The target is a DapH/DapD/GlmU-related protein from Erysipelotrichales.

Target sequence: MDFLKRAQGLEFAYPIVIEDDVWLGANVIVMPGITIGKGAVIGAGSIVTKNIPPYVVAYGNPCQVQKKLIEDKA

Starting antibody Fv, with heavy and light chains each numbered sequentially: VH: EVQLVESGGGLVKPGGSLKLSCAASGFTFSDYPMSWVRQSPEKRLEWVATIQQVFAETYYPDSVKGRFTISRDNAKNTLYLQMSSLRSDDTAIYYCTRGRITNRQFAYWGQGTILTVSS VL: DIVVTQSPKFMSTSAGDRVSITCKARQDISDKLNWYQQKPGQSPKLLIYRASNRNTGVPDRFTGSGSGTDFTLTISSVQSEDVADYFCQQYYNDLLTFGAGTKLELK

Backbone model:
């Protein structure tokens, strides 16, 4: 697989978006074009190949949602 | 209600060891990252350890790395701090803290337990 | 480590005054800054998270502002119960650091 051709695709707008309050564990890899939603916790060593919804725990290869989180509110 | 109760502080000589505990209640302990923060006699706050809820991944500043070990027992709702090679500048109040769900912030604090390292 | 510097170190003011405490980071930390209050004899209490969001139960007179390198905690009308130490804390990376604190007193 030619990673340089995929990197050159930046001209075609393959942005990675990491929203507020995301916690990425060590050695997480995020594919081009992925959004990781607000407040997500991504386990160490995960390979994120699809968008991650907000306020979840997700991990694995491929990274999958494991649990929903509920933020403390007044 | 969220409650955090630290214990295990005391007087130790330089080079000594001590293990702190924090009993947690009022929330699902396994869902949250937990941390220790200390406050010196001069009232300076210093973060000393964090343990994440996912895979128990741990984080330390250089000042304590290699000497302190944070751990958790999710079955007992208990956070620990094992301290070794203690120095006089480790003298502080040690607080157990829990963040808001995912932020690296210290939203809930216990009352603290006092460690004194002195000859 | 990302150093954050608070000023002033001490502040003496009158009830009802508007006061501001600043926290300056040595590098751009986006909005990754929290503010804490510690009243005499008590544990610290989270006031403001992510630069400008009041934590639960924090009175409206406390306002956080700023981004990048310059952050401000403002108390619009100081009350007697606001006598405390105030600390900022950054979390831009995995190495969390606090400011040295600001002591607020009433004259």
């Amino acid at each position: 697989m030619d990673f340089l051709k995929r990197a050159q695709g930046l001209e075609f707008a393959y942005p990675i978006v990491i929203e507020d309050d995301v916690w990425l564990g060590a050695n997480v890899i995020v594919m081009p074009g992925i959004t990781i939603g607000k407040g997500a916790v991504i386990g160490a060593g995960s390979i994120v190949t699809k968008n991650i919804p907000p306020y979840v725990v997700a991990y694995g290869n491929p990274c999958q949602v494991q649990k929903k989180l509920i933020e403390d509110k007044a | 209600e969220v409650q955090l109760v630290e214990s295990g502080g005391g007087l130790v000589k330089p080079g000594g060891s001590l293990k702190l505990s924090c009993a947690a209640s009022g929330f699902t302990f396994s869902d949250y990252p937990m941390s220790w923060v200390r406050q010196s006699p001069e009232k300076r706050l210093e973060w000393v350890a964090t343990i994440q809820q996912v895979f128990a991944e741990t984080y330390y500043p250089d000042s304590v790395k290699g000497r302190f070990t944070i751990s958790r027992d999710n079955a007992k709702n208990t956070l620990y701090l094992q301290m070794s090679s203690l120095r006089s500048d480790d003298t502080a109040i040690y607080y157990c803290t829990r963040g808001r769900i995912t932020n690296r912030q210290f939203a809930y604090w216990g009352q603290g337990t006092i460690l004194t390292v002195s000859s | 480590d990302i150093v954050v510097t608070q000023s002033p170190k001490f502040m003496s003011t009158s009830a009802g005054d508007r006061v501001s405490i600043t926290c300056k980071a040595r590098q751009d930390i986006s909005d990754k800054l929290n503010w804490y209050q510690q009243k005499p004899g008590q544990s610290p209490k989270l006031l403001i998270y992510r630069a400008s969001n009041r934590n639960t139960g924090v009175p409206d007179r406390f306002t956080g502002s700023g981004s990048g390198t310059d952050f401000t905690l403002t108390i619009s009308s100081v009350q007697s119960e606001d006598v405390a130490d105030y600390f900022c804390q950054q979390y831009y990376n995995d190495l969390l650091t606090f400011g040295a604190g600001t002591k607020l007193e009433l004259k």

All structures and outcomes here are computed, so each verdict reflects a predicted interface and none comes from an experiment.

## Variant 1: heavy 98 and light 91

The substitutions are heavy R98->S and light Y91->W. Heavy R98, in CDR-H3, forms a salt bridge with target D72, while light Y91, in CDR-L3, only grazes target D21.

Predicted binding is greatly reduced, and the starting design remains the incumbent. The complex has no reliable pose from which to read new contacts. Serine has neither the reach nor the charge to pair with D72 as arginine does, although the bulkier tryptophan could also be responsible.

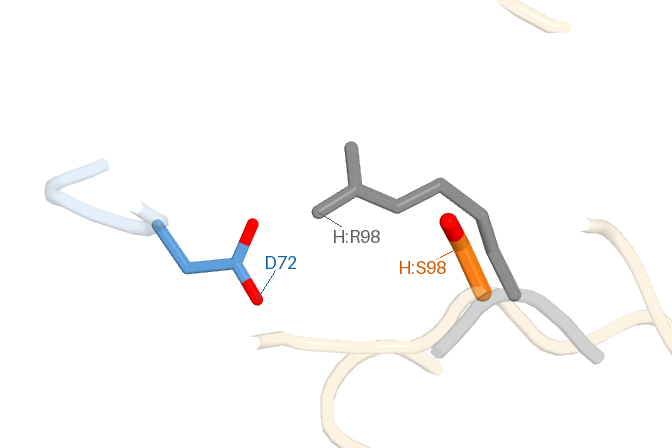
Heavy R98->S beside target D72, with the old side chain gray, the new one orange and target residues blue. Throughout, dashed lines are the polar contacts of just the one model drawn; the discussion ignores those that don't recur across predictions.

## Variant 2: heavy 57 and light 31

Heavy E57->I is paired with light D31->Y. In CDR-H2, heavy E57 lies against target G25 and A26 and hydrogen-bonds to the A26 backbone. Light D31, in CDR-L1, sits near the like charge of target D20.

The modelled interface deteriorates severely, so neither change is kept. The antibody cannot be placed with confidence. An isoleucine side chain cannot make the bond to A26, and that loss may outweigh any relief of repulsion near D20.

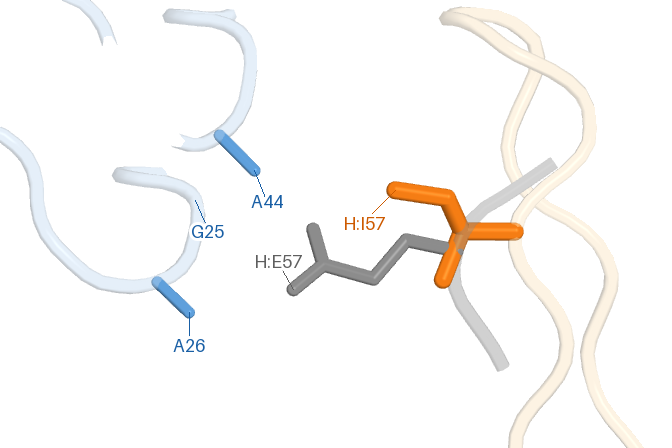
Heavy E57->I with target G25, A26 and A44.

## Variant 3: heavy 31 and light 49

Here the changes are heavy D31->W and light Y49->N. The CDR-H1 aspartate is salt-bridged to target K67, and the framework tyrosine has no stable contact with the target.

Predicted affinity falls steeply, and the incumbent stands. Again no dependable pose emerges. Trading a charge pair for a large indole is a plausible cause, but light Y49 might also support the neighbouring loops.

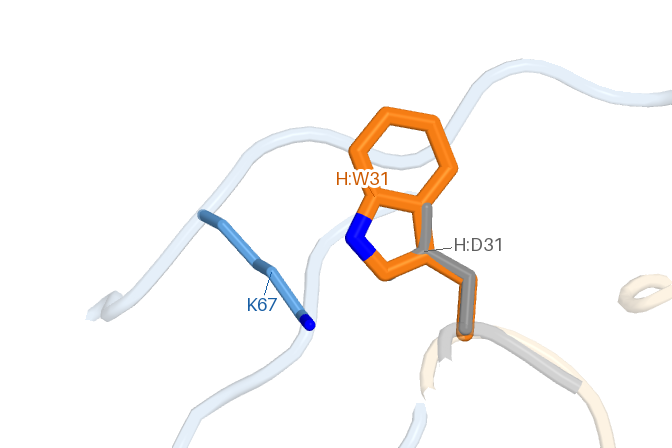
Heavy D31->W next to target K67.

## Variant 4: heavy 101 and 103

Both substitutions, heavy I101->N and N103->T, lie in CDR-H3. I101 rests against target Y55 and E71, whereas N103 makes no consistent contact.

Predicted binding is improved, and this variant becomes the incumbent. Heavy N101 settles against target D72 and hydrogen-bonds with it, using the backbone of each partner. Heavy T103 meets target D21, and heavy Q105 gains a hydrogen bond to the same aspartate, though light K32 loses its salt bridge to target D20. A small amide probably suits the acidic, exposed stretch around D72 better than a hydrocarbon does, but the two changes share the credit.

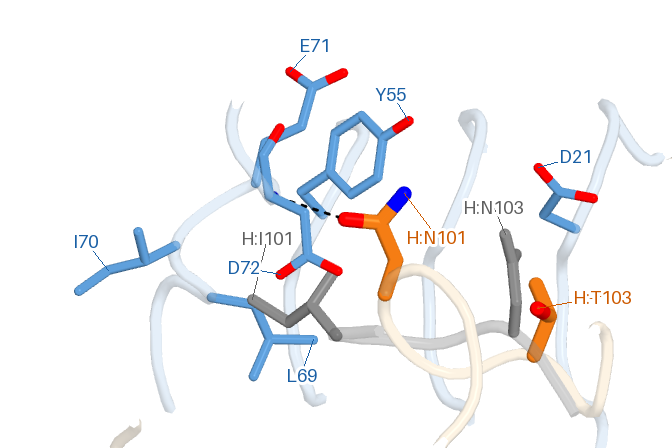
Heavy I101->N and N103->T with target D21, Y55 and L69 to D72.

## Variant 5: heavy 99 and 105

Heavy G99->R comes with heavy Q105->N. G99 just brushes target D72, and Q105 makes the hydrogen bond to target D21.

The pair is predicted to be damaging and is dropped. Neither new side chain holds a contact. Heavy N101 loses its hydrogen bonds to D72 and now touches target L69, while heavy R100 lies against target E71 and A74. Asparagine may be too short to reach D21, and a side chain at 99 may reshape the loop.

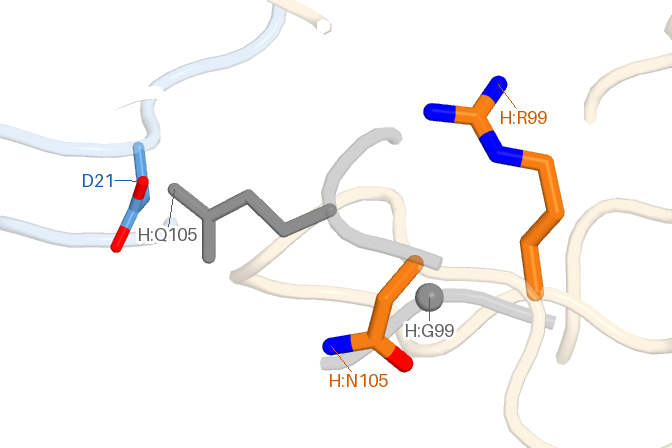
Heavy G99->R and Q105->N near target D21.

## Variant 6: heavy 99 and 101

This variant combines heavy G99->S with the reversion heavy N101->I. The glycine skims target D72, to which the asparagine is hydrogen-bonded.

Predicted affinity is lower, leaving variant 4 as the incumbent. S99 finds no partner. I101 contacts target L69 and E71 and keeps a bond from its own backbone to D72, but the bond to the D72 backbone disappears. Light K32 regains target D20, while heavy Q105 leaves D21 and heavy T102 leaves V41. This fits a preference for asparagine at 101, for glycine at 99, or both.

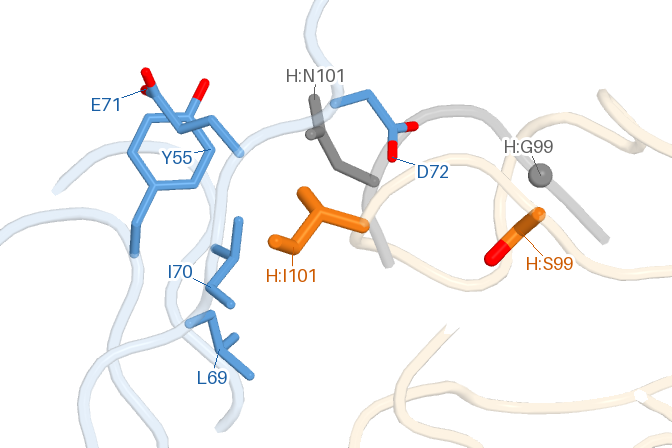
Heavy N101->I and G99->S with target Y55 and L69 to D72.

## Variant 7: heavy 55 and 98

The substitutions are heavy F55->Y and R98->K. F55, in CDR-H2, covers target G43 and Y59, and R98 pairs with target D72.

Predicted binding is reduced, and the incumbent is unchanged. Both replacements keep the original contacts. Heavy Y32, however, shifts its hydrogen bond from D72 to the backbone of target I70, and heavy T102 gains one to the backbone of target G39. Lysine may organize the D72 site less well than a guanidinium group, but the contacts do not clearly explain the decline.

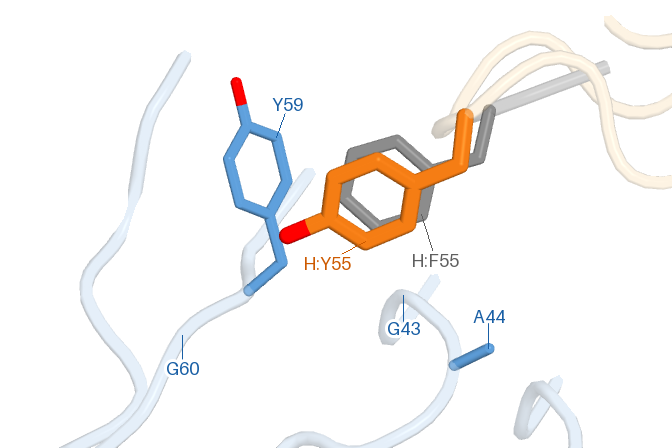
Heavy F55->Y with target G43, A44, Y59 and G60.

## Variant 8: heavy 52 and 107

Heavy Q52->N is made together with heavy A107->R. Q52, in CDR-H2, leans on target W23, while A107, in CDR-H3, has no lasting contact.

The modelled interface improves, making this the new incumbent. N52 still touches W23, and R107 reaches the backbone of target K73 with a hydrogen bond. This comes despite the loss of the heavy Y59 hydrogen bond to W23 and of the links from heavy Q105 and light R50 to target D21. A long, positive side chain plausibly suits the tail that carries target E71 and D72, though its effect is not isolated.

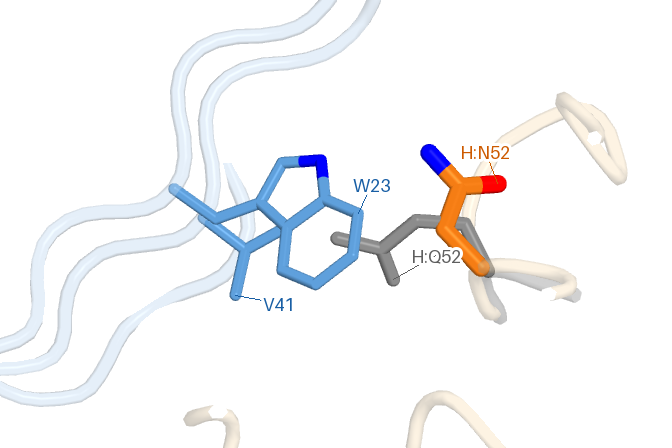
Heavy Q52->N beside target W23 and V41.

## Variant 9: heavy 57 and light 55

Next come heavy E57->Q and light N55->H. In the incumbent, E57 touches target G25 and A44 and bonds to the A26 backbone. Light N55, in CDR-L2, has no regular contact.

Predicted affinity is much lower, so both are discarded. No trustworthy pose is found. Glutamine keeps the shape of glutamate but is a weaker hydrogen-bond acceptor, which hints that the charge matters, although the histidine cannot be excluded.

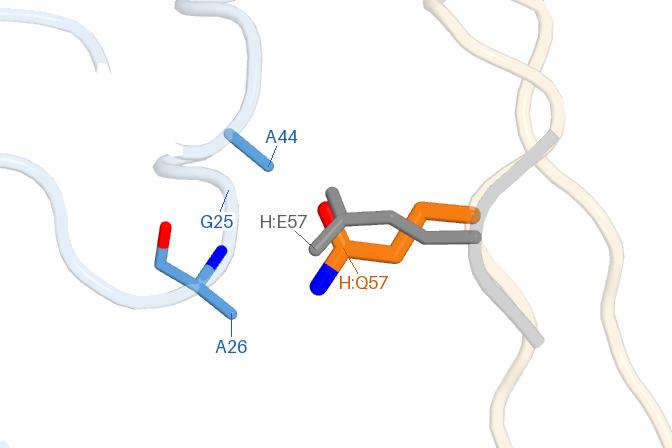
Heavy E57->Q with target G25, A26 and A44.

## Variant 10: heavy 57 and 102

Heavy E57->Q appears again, now with heavy T102->Y. E57 holds the backbone of target A26, and T102, in CDR-H3, sits on target V41.

The combination is predicted to be highly damaging, and variant 8 stays the incumbent. Q57 loses the A26 bond and scarcely reaches target A44. Y102 spreads across target V41, Y55 and L69 and bonds to the I70 backbone, but heavy N101 loses its backbone bond to D72, heavy R107 leaves K73 and heavy T50 leaves W23. The tyrosine may displace its neighbours, yet E57->Q is the common factor in this decline and the previous one.

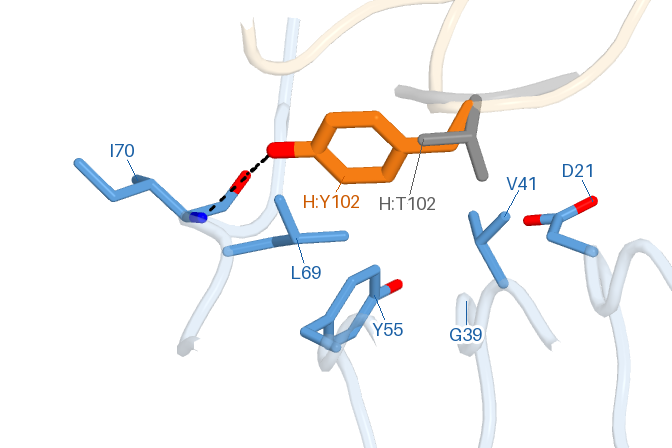
Heavy T102->Y with target D21, G39, V41, Y55, L69 and I70.

## Variant 11: heavy 52 and light 31

The reversion heavy N52->Q is joined by light D31->N. N52 touches target W23. Light D31, near target D20 at the start, now has no persistent contact.

Predicted affinity rises, and this variant takes over as the incumbent. Q52 rests on W23, and light N31 remains out of contact. Target D21 recovers its hydrogen bond from heavy Q105 and its salt bridge with light R50. Removing a negative charge near this acidic patch may help, as may the longer glutamine. Either way, the reversion suggests that N52 is not needed for the gain in variant 8.

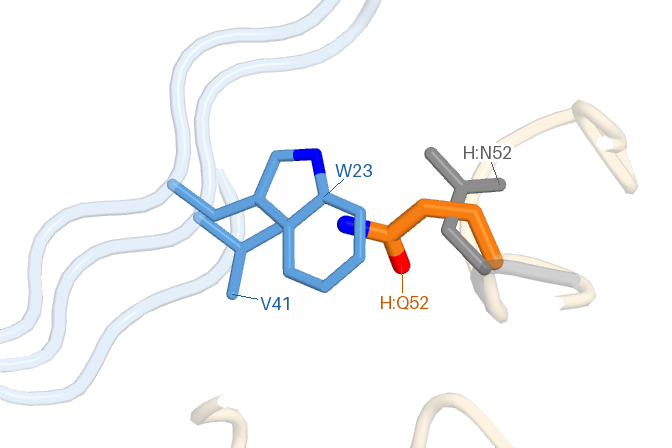
Heavy N52->Q beside target W23 and V41.

## Variant 12: heavy 99 and light 56

Heavy G99->D is tested with light T56->S. G99 is in marginal contact with target D72, and T56, in CDR-L2, lies against target A74.

Predicted binding is sharply reduced, and neither is carried forward. S56 stays on A74 and adds hydrogen bonding to its backbone, while D99 engages nothing. Heavy R100 swings from its salt bridge with target D21 to one with E71, and heavy N101 loses its backbone bond to D72. A carboxylate near D72 may be repelled, and the results with arginine and serine at 99 also suggest that the loop prefers glycine.

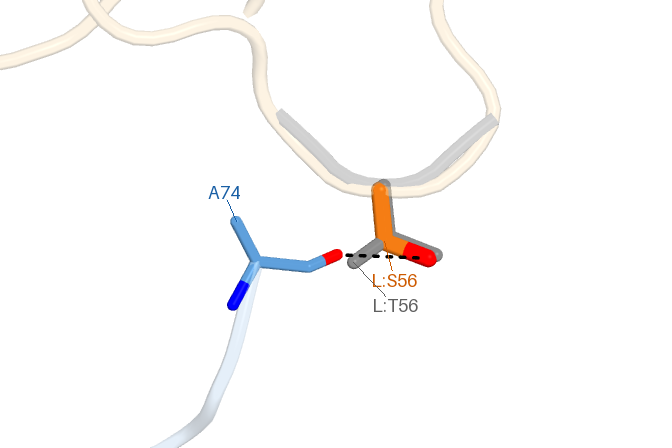
Light T56->S at target A74, with the old binder laid onto the new pose.

## Variant 13: heavy 104 and 107

Two CDR-H3 arginines change, through heavy R104->S and R107->D. R104 lies against target W23, and R107 by now only grazes target K73.

The modelled interface deteriorates drastically, so the incumbent holds. The pose is too uncertain to interpret. Serine cannot cover an indole as arginine can, and together the changes make the loop considerably more negative opposite an acidic surface. Either effect could account for the result.

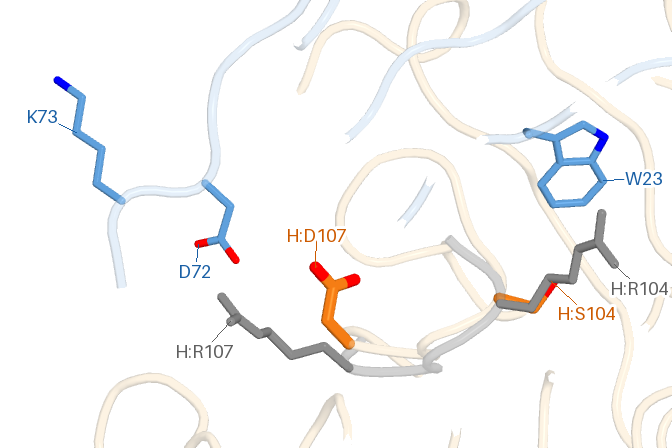
Heavy R107->D and R104->S with target W23, D72 and K73.

## Variant 14: heavy 57 and 101

The substitutions are heavy E57->M and N101->V. E57 hydrogen-bonds to the backbone of target A26, and N101 to target D72.

Predicted affinity falls a long way, and the variant is set aside. M57 rests on target A44, and V101 makes only glancing contact with target L69 and I70. Heavy V54 and F55 gain some packing, but heavy R100 and Q105 both leave target D21. Nonpolar contact seems a poor replacement for the hydrogen bonds at these positions.

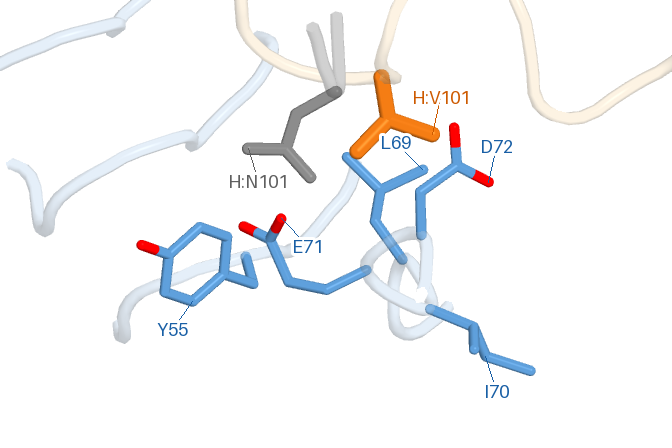
Heavy N101->V with target Y55 and L69 to D72.

## Variant 15: heavy 31 and 59

Heavy D31->I accompanies heavy Y59->N. D31 pairs with target K67 and touches L69, while Y59, in CDR-H2, lies against target W23.

Predicted binding is far weaker, and the incumbent is retained. No credible pose results. Isoleucine cannot pair with K67, and asparagine offers W23 much less surface than an aromatic ring, so both may contribute.

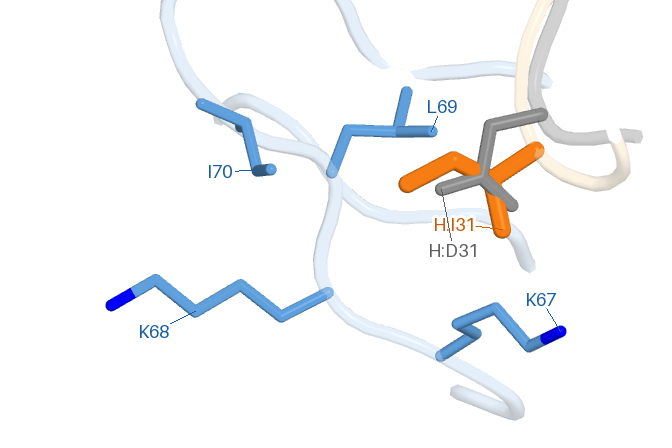
Heavy D31->I with target K67, K68, L69 and I70.

## The final design

The best design is variant 11, which differs from the start by heavy I101->N, N103->T and A107->R and light D31->N. Its predicted binding is greatly improved over the start, though the modelled interface is only moderately confident.

Final sequence: VH: EVQLVESGGGLVKPGGSLKLSCAASGFTFSDYPMSWVRQSPEKRLEWVATIQQVFAETYYPDSVKGRFTISRDNAKNTLYLQMSSLRSDDTAIYYCTRGRNTTRQFRYWGQGTILTVSS VL: DIVVTQSPKFMSTSAGDRVSITCKARQDISNKLNWYQQKPGQSPKLLIYRASNRNTGVPDRFTGSGSGTDFTLTISSVQSEDVADYFCQQYYNDLLTFGAGTKLELK

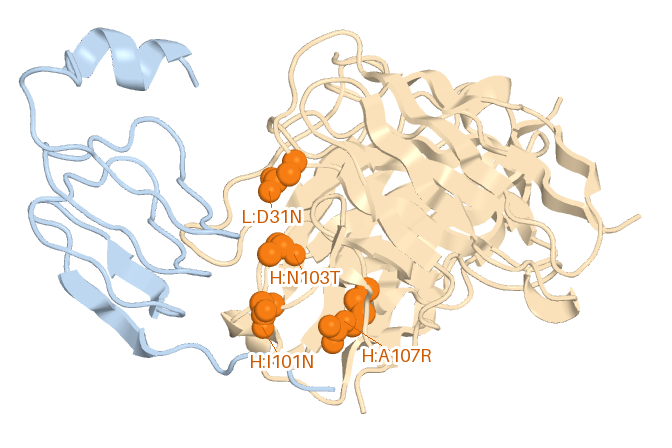
The whole final complex, with the target pale blue, the binder pale orange and side chains that differ from the start as orange spheres.

## What the target wants

The predictions favor a binder that surrounds target W23, here with heavy P33, T50, Q52, Y59 and R104, and lays nonpolar side chains, heavy V54 and F55, over target G43 and Y59.

Around that core they favor polar and positive partners for the target's acidic loops. D72 takes arginine at heavy 98, tyrosine at heavy 32 and asparagine at heavy 101, with arginine at heavy 107 nearby. D21 takes heavy R100, T103 and Q105 along with light R50, which also pairs with D20, and neutral asparagine is a reasonable choice at light 31. Acidic side chains are favored at heavy 31, facing target K67, and at heavy 57, facing the A26 backbone.

The models argue against replacing either of those acids, adding a side chain at heavy 99, putting a hydrophobic residue at heavy 101, shrinking the side chains around W23 at heavy 59 and 104, or making CDR-H3 more negative. Since substitutions always come in pairs, these preferences are inferences, best supported at heavy 57 and 99, where several different replacements all accompany lower predicted affinity.